# Nanobody design against the PRC barrel of RimM

The site on the PRC barrel domain of *Hyphomonas neptunium* ribosome maturation factor RimM mixes aliphatic and aromatic side chains with acidic ones, spread over strands and loops. A binder has to cover the greasy patches while leaving nearby carboxylates and backbone groups with water or a polar partner. All structures and binding effects here are model predictions, not experimental findings.

Target sequence: EDEFYFEDLIGMPVYTVGEEPEARVRAVQNFGSGDLLEIEIPGAPATIYVPLTRADVPVIDMAAHRIVIPELSLW

Starting nanobody: QVQLVESGGGLVQAGDSLRLSCAASGRTFSILNMGWFRQAPGKERERVASINIPNGYIDYADSVKGRFTISRDNAKRTLYLQMNTLKPEDTAVYYCAARLGILEKYWGQGTQVTVSS

Predicted complex (target, then binder):
Amino acid sequence: EDEFYFEDLIGMPVYTVGEEPEARVRAVQNFGSGDLLEIEIPGAPATIYVPLTRADVPVIDMAAHRIVIPELSLW
Amino acid sequence: QVQLVESGGGLVQAGDSLRLSCAASGRTFSILNMGWFRQAPGKERERVASINIPNGYIDYADSVKGRFTISRDNAKRTLYLQMNTLKPEDTAVYYCAARLGILEKYWGQGTQVTVSS
């Protein structure tokens, strides 16, 4: 059982397929349809939102300081 | 599951306006992004306009900036594309798309827009 507070996710590096982080968590937000990670991608004009679910965020490893989101493209 | 149905396409002359609608049904409360895409014969499908629903960020392709406006009706779960000053090069099938997650995207059937000179 790995427990964490949503505040602890803020600032964590986000990885897709490689060994280098590609983004970071800016915030955890909920606009009425469930918890979302707001993801800040370097160079992008705006943040993106990813549902905080096992399907979209398969890895949350607090000890390794690592979050995996399989894909960060909008479309 | 989300269902998307486009309407409003047709044959018009250069300089005319058209308004496309996309009615969304199903799990619409969970939609994070919506957009309009188009595909002309022999070309790849391209993004025309999109909106990031939680923060309202709107992005347009350069070719349509100043002429097209994307908007959404909060109450009706309907996405619109107002297309002004239409040109023959805008001729394409226009598709509505919705993103609910990383791997969860839905597409409409498309509506034909034909602009004659």
């Amino acid at each position: 059982e790995d427990e964490f507070y949503f505040e602890d996710l803020i600032g964590m590096p986000v990885y897709t397929v490689g060994e280098e982080p590609e983004a970071r968590v800016r915030a955890v937000q909920n606009f009425g349809s469930g918890d979302l990670l707001e993801i800040e991608i370097p160079g992008a004009p705006a943040t993106i939102y990813v549902p905080l679910t096992r399907a979209d965020v398969p890895v949350i490893d607090m000890a390794a300081h690592r979050i995996v989101i399989p894909e960060l493209s909008l479309w | 599951q989300v269902q998307l149905v486009e309407s409003g396409g047709g044959l018009v002359q250069a300089g005319d306006s058209l308004r496309l609608s996309c009615a969304a049904s199903g799990r619409t409360f969970s939609i994070l992004n919506m957009g309009w895409f188009r595909q002309a014969p022999g070309k790849e499908r391209e993004r025309v306009a999109s909106i990031n629903i939680p923060n309202g960020y709107i992005d347009y392709a350069d070719s349509v900036k100043g002429r097209f406006t994307i908007s959404r009706d909060n109450a009706k779960r309907t996405l619109y594309l107002q297309m002004n000053t239409l040109k023959p090069e805008d001729t394409a099938v226009y598709y509505c798309a919705a993103r609910l997650g990383i791997l969860e995207k839905y597409w409409g059937q498309g509506t034909q827009v034909t602009v004659s000179s």

Residues are numbered sequentially along each chain, not by an antibody scheme. Each variant is made from, and compared with, the best design so far, called the incumbent. Replacements are always in the binder.

## 1. Met34 to Leu and Tyr57 to Phe

Met34 in CDR1 only grazes the target's Trp75, while Tyr57 in CDR2 rests on the target's Pro45 and Ala46. Replacing them with Leu and Phe is predicted to improve binding, and both changes are carried forward.

The new residues keep the old contacts, and the binder's Leu103 now meets the target's Ala55. A ring without a hydroxyl plausibly suits the nonpolar Pro45 and Ala46, but neither replacement can be credited alone.

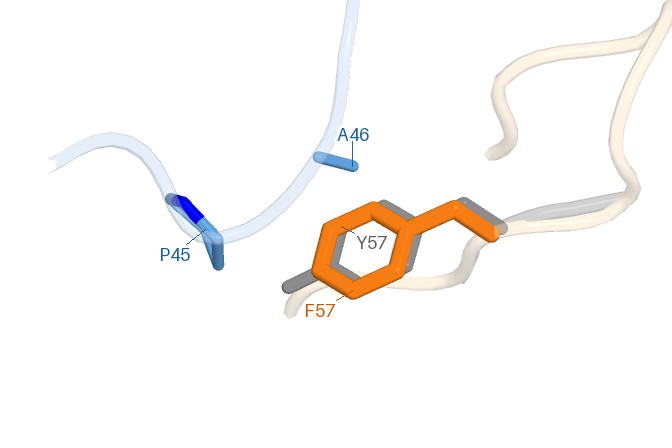
Tyr57 to Phe beside Pro45 and Ala46, with the old side chain gray, the new one orange and target residues blue. Dashes in these pictures mark polar contacts in a single prediction; some don't hold up in repeat predictions, and the text doesn't count them.

## 2. Ser30 to Val and Leu103 to Pro

Ser30 in CDR1 becomes Val and Leu103 in CDR3 becomes Pro. The serine brushes the target's Ser33, and the leucine lies against its Ala55. This variant scores below the incumbent.

Val30 stays marginal, while Pro103 leaves Ala55 and just reaches the target's Asp56. Lost packing or a constrained loop could be responsible, though the valine may contribute.

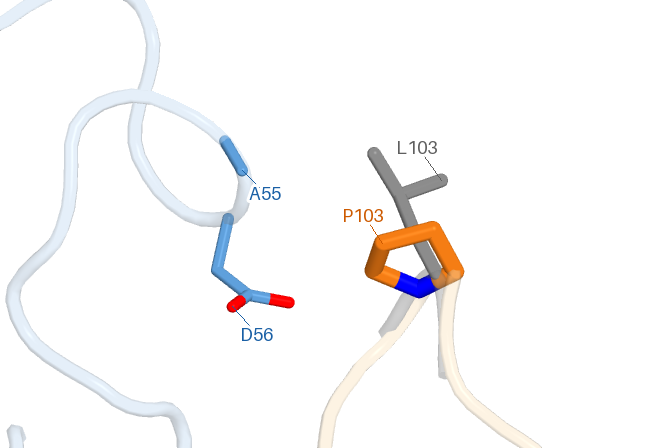
Leu103 to Pro, with the target's Ala55 and Asp56.

## 3. Gly101 to Asp

Gly101 in CDR3 makes faint contact with the target's Pro51 and Asp56. With Asp here, predicted binding is much weaker.

The new carboxylate sits close to that of Asp56. The binder also loses the hydrogen bond from Arg99 to the Tyr49 backbone, and the packing of Asn33 on Leu74 and Ile102 on Ile69. Charge repulsion is a likely contributor, and any side chain may be awkward in this spot.

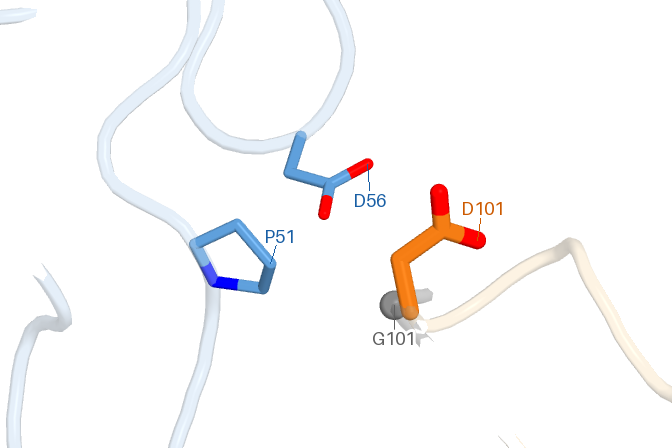
Gly101 to Asp, near the target's Pro51 and Asp56.

## 4. Phe29 to Asp

Phe29 in CDR1 hardly engages the target, only skimming its Ser33. The predicted effect of Asp is positive, and this variant becomes the incumbent.

Asp29 hydrogen bonds to Ser33 through its own backbone. Since the carboxylate is not the bonding group, the benefit may come from a small adjustment of the loop, or from exchanging an underused hydrophobic ring for a group at ease in water.

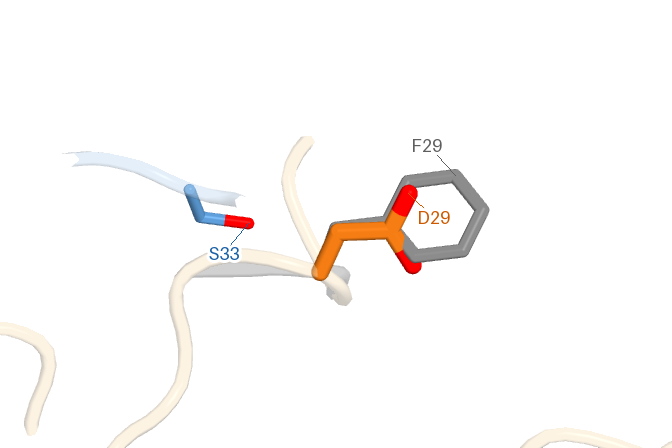
Phe29 to Asp, next to the target's Ser33.

## 5. Leu103 to Tyr

Leu103, the CDR3 residue lying against the target's Ala55, becomes Tyr. The variant scores above the incumbent and takes its place.

Tyr103 keeps the Ala55 contact. Elsewhere, the binder's Asn55 gains a hydrogen bond to the target's Thr47, while Ile102 comes away from Val50 and Ile69. The broad ring may cover Ala55 better, but with contacts traded across the interface the source of the gain is uncertain.

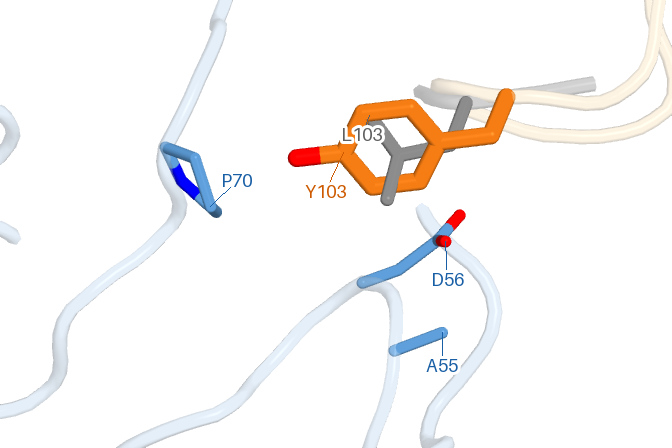
Leu103 to Tyr, with the target's Ala55, Asp56 and Pro70.

## 6. Ala97 to Tyr and Ile102 to Ser

In CDR3, Ala97 becomes Tyr and Ile102 becomes Ser. Ala97 sits against the target's Trp75, while Ile102 lies on Asp56 and Glu71 and bonds to Asp56 through its own backbone. The pair is predicted to impair binding severely.

No reliable docked arrangement emerges, so new contacts cannot be assigned. Tyrosine may crowd Trp75 and serine offers little nonpolar surface; either could account for the result.

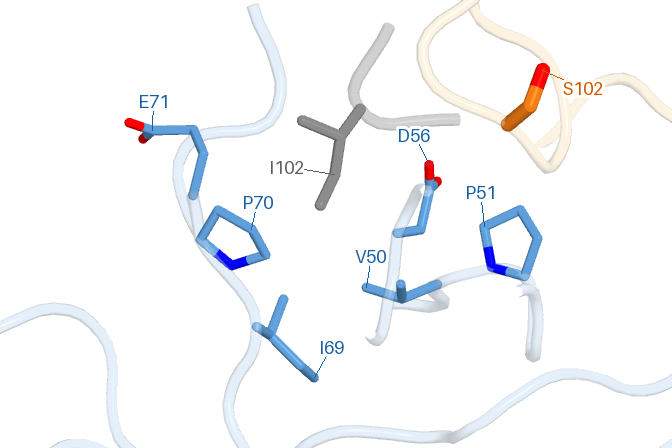
Ile102 to Ser, overlaid on the earlier design's pose, with the target's Val50, Pro51, Asp56, Ile69, Pro70 and Glu71.

## 7. Asn55 to Trp

Asn55 in CDR2 hydrogen bonds to both the backbone and the side chain of the target's Thr47, and leans on Tyr49. With Trp in its place, the variant scores far below the incumbent.

The model cannot place this binder with confidence. A bulky indole probably cannot reproduce the bonding of a compact amide, which both donates and accepts hydrogen bonds.

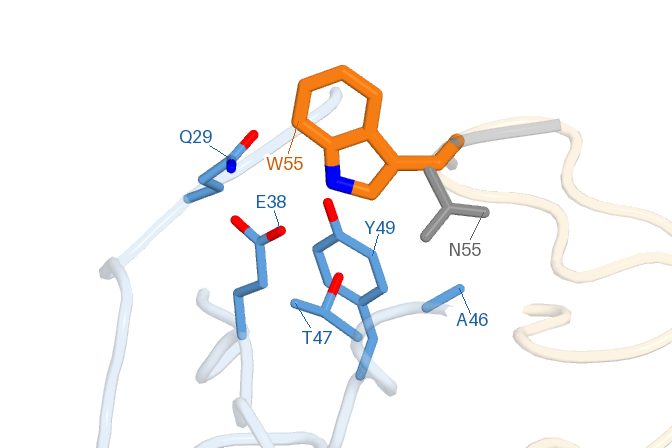
Asn55 to Trp, overlaid on the earlier design's pose, with the target's Gln29, Glu38, Ala46, Thr47 and Tyr49.

## 8. Gly101 to Met

Gly101, at the fringe of the target's Pro51 and Asp56, now becomes Met. The predicted effect is strongly negative.

The docking is too uncertain to read contacts from. Because neutral Met and acidic Asp both fare badly, charge alone is an unlikely explanation. The position may lack room for a side chain, or CDR3 may need a backbone shape that glycine adopts most easily.

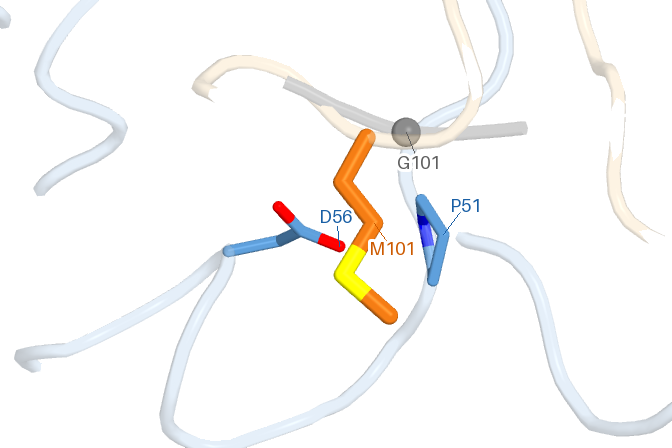
Gly101 to Met, with the target's Pro51 and Asp56.

## 9. Ala98 to Val

Ala98 in CDR3 has only glancing contact with the target's Trp75. Predicted binding is weaker with Val.

Val98 is just as peripheral, and the binder's Ile102 regains the target's Val50. These contacts do not explain the decline; a branched side chain may disturb the base of the loop.

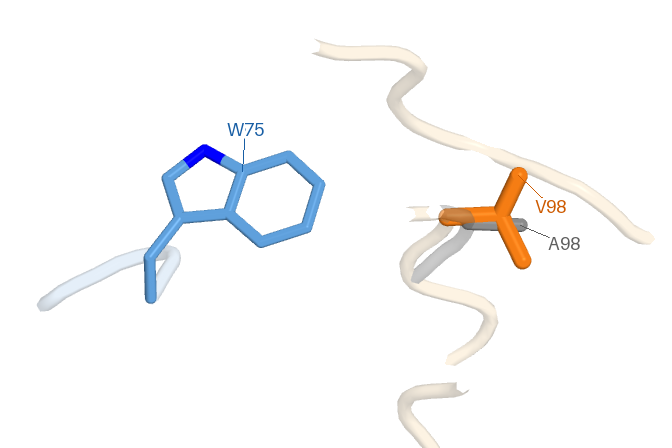
Ala98 to Val, near the target's Trp75.

## 10. Leu32 to Asn

Leu32 in CDR1 nestles against the target's Leu36, Tyr49 and Pro51. Changing it to Asn is predicted to impair binding greatly.

Asn32 holds on to Leu36 alone. The side chains are similar in size, so the likely problem is polarity: an amide gives up water on approaching this hydrophobic patch and gets little back.

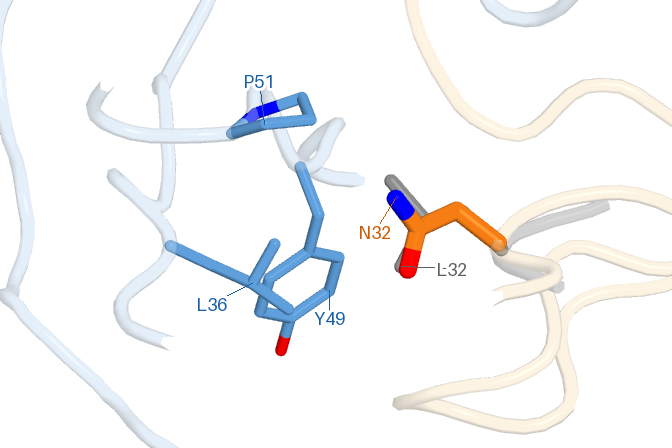
Leu32 to Asn, with the target's Leu36, Tyr49 and Pro51.

## 11. Asn33 to Phe and Ile102 to Asn

Asn33 in CDR1, which contacts the target's Leu74 and Trp75, becomes Phe. Ile102, which rests on its Asp56 and Glu71, becomes Asn. Together they score far below the incumbent.

Phe33 touches only Trp75, and Asn102 retains just the backbone bond to Asp56. The binder shifts, gaining CDR2 contacts with Tyr49 and Leu36, but Leu32 leaves those same residues and Asp29 loses its bond to Ser33. Displacing Leu32 is probably costly, though either replacement could cause the movement.

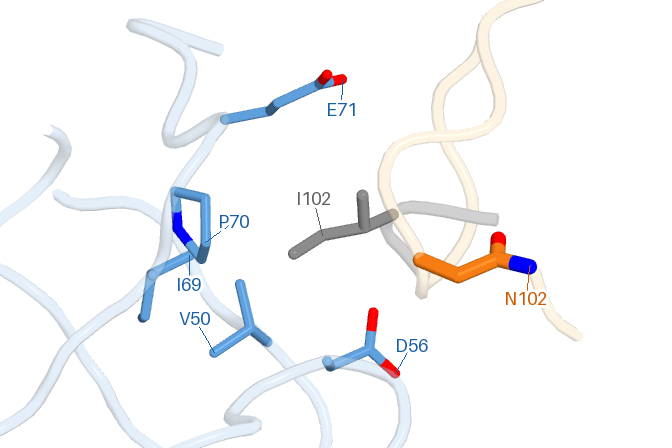
Ile102 to Asn, with the target's Val50, Asp56, Ile69, Pro70 and Glu71.

## 12. Ala98 to Arg

Ala98, on the margin of the target's Trp75, becomes Arg. Predicted binding is far weaker.

Arg98 itself gains nothing. The binder's Lys105 forms a salt bridge with Glu71 and its Ser50 bonds to the Trp75 backbone, but the Asp29–Ser33 bond, an Asn55–Thr47 bond and the Asn33–Leu74 contact disappear. Taken with Val, this suggests that extra bulk here unsettles the binder.

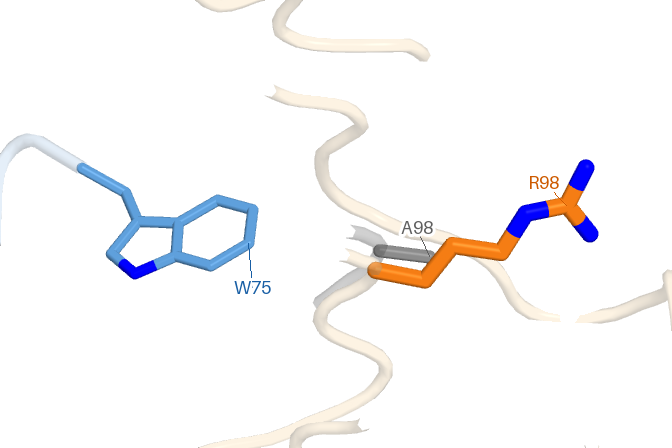
Ala98 to Arg, near the target's Trp75.

## 13. Ile102 to Tyr

Ile102, bonded to and resting on the target's Asp56 and also touching Glu71, is replaced by Tyr alone. The predicted effect is negative.

Tyr102 preserves the backbone bond and the Glu71 contact but no longer packs against Asp56, and the binder's Asn33 loses Leu74. A branched aliphatic shape seems to fit better than a flat ring, even beside acidic residues.

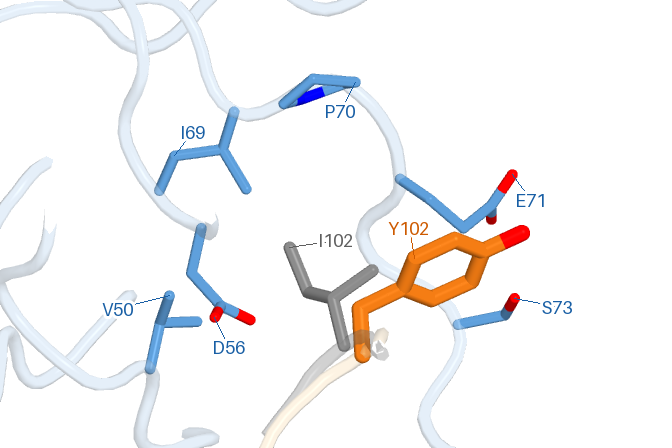
Ile102 to Tyr, with the target's Val50, Asp56, Ile69, Pro70, Glu71 and Ser73.

## 14. Lys105 to Tyr

Lys105 in CDR3 lightly brushes the target's Leu74 and Trp75. The Tyr variant scores below the incumbent.

Tyr105 settles on Trp75, and the binder's Ile102 picks up Val50, Ile69 and Pro70. However, Asn33 loses Leu74, Arg99 loses its bond to the Leu74 backbone, and Tyr103 leaves Ala55. The added packing apparently does not repay these losses, and removing a positive charge near an acidic target may also matter.

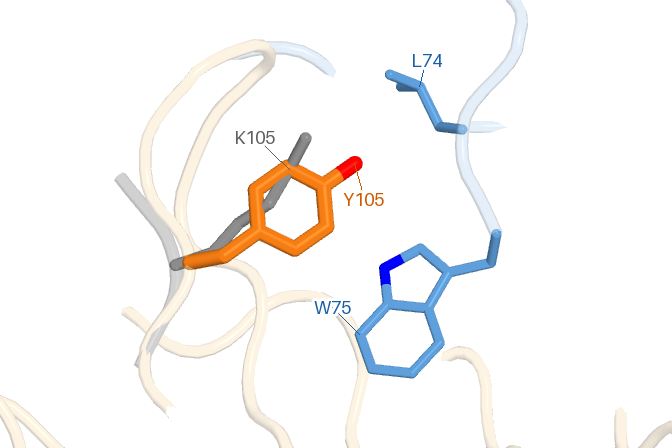
Lys105 to Tyr, with the target's Leu74 and Trp75.

## 15. Leu34 to Phe and Gly35 to Asp

Leu34 and Gly35 in CDR1 both lie at the limit of contact with the target's Trp75. Replacing them with Phe and Asp has a large negative predicted effect.

Neither new residue touches the target consistently. The binder's Asn33 loses Leu74 and Trp75, and its framework Phe37 loses Trp75, although Leu32 reaches Trp75 and Ile102 reaches Val50 and Leu74. One or both replacements probably distort the surface that receives the tryptophan.

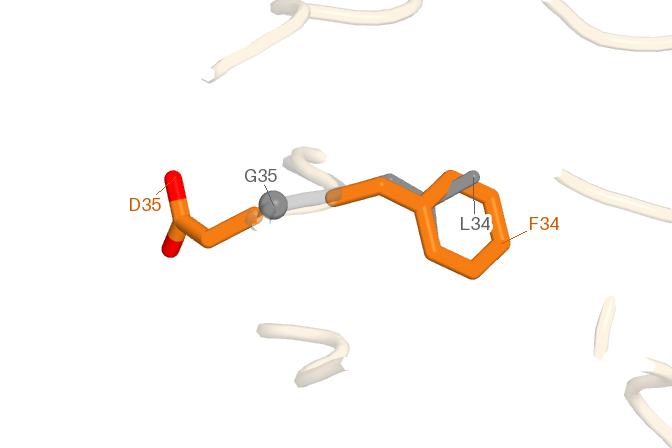
Leu34 to Phe and Gly35 to Asp, with no target residue near enough to draw.

## 16. Pro54 to Ile and Tyr103 to Ala

Pro54 in CDR2, seated on the target's Phe31 and Tyr49, becomes Ile, and Tyr103, on its Ala55, becomes Ala. The combination is predicted to impair binding.

Ile54 keeps both aromatic partners, but Ala103 gives up Ala55 and only grazes Asp56. Ile102 regains Ile69, while Asn52 and Asn55 each lose a hydrogen bond to Thr47 and Asn33 loses Leu74. A looser CDR2 and a smaller residue 103 are both plausible causes.

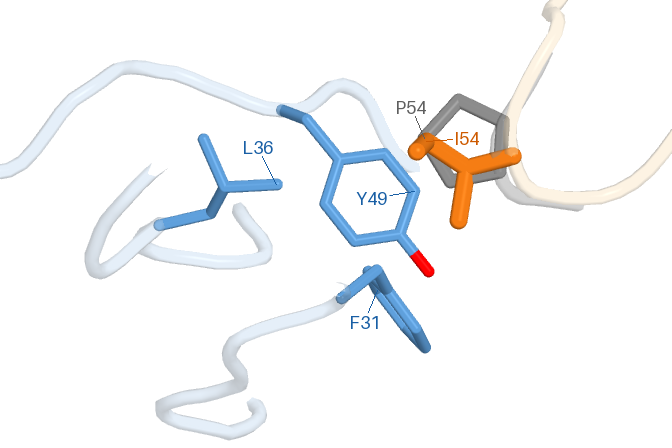
Pro54 to Ile, with the target's Phe31, Leu36 and Tyr49.

## The resulting design

Variant 5 is the best overall, combining Phe29 to Asp, Met34 to Leu, Tyr57 to Phe and Leu103 to Tyr. Its predicted binding is much stronger than that of the starting nanobody, and its interface is modelled with confidence.

Final sequence: QVQLVESGGGLVQAGDSLRLSCAASGRTDSILNLGWFRQAPGKERERVASINIPNGFIDYADSVKGRFTISRDNAKRTLYLQMNTLKPEDTAVYYCAARLGIYEKYWGQGTQVTVSS

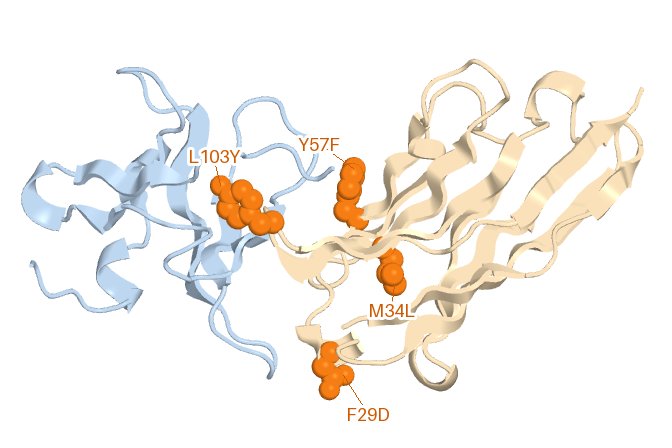
The final complex, with the target pale blue, the binder pale orange and side chains that differ from the start as orange spheres.

## What this target wants from a binder

The predictions favor a hydrophobic Leu32 on the target's Leu36, Tyr49 and Pro51, and a compact polar Asn55 bonding to Thr47 alongside Asn52. Around these, the preferred design sets Pro54 on Phe31 and Tyr49, Phe57 on Pro45 and Ala46, and a polar Asp29 by Ser33. The target's Trp75 is held by the binder's Asn33, Phe37, Ala97 and Arg99, with Arg99 also bonding to the backbone of Tyr49 and Leu74. Several of these positions are changed only in pairs or not at all, so their individual needs are less certain.

In CDR3, the predictions favor small residues at Ala98 and Gly101, aliphatic Ile102 against the target's Asp56 and Glu71, and aromatic Tyr103 on its Ala55. They disfavor a polar residue at binder position 32, bulk at 55, 98 or 101, an acid beside the target's Asp56, and new contacts gained at the expense of those around Thr47, Leu74 and Trp75.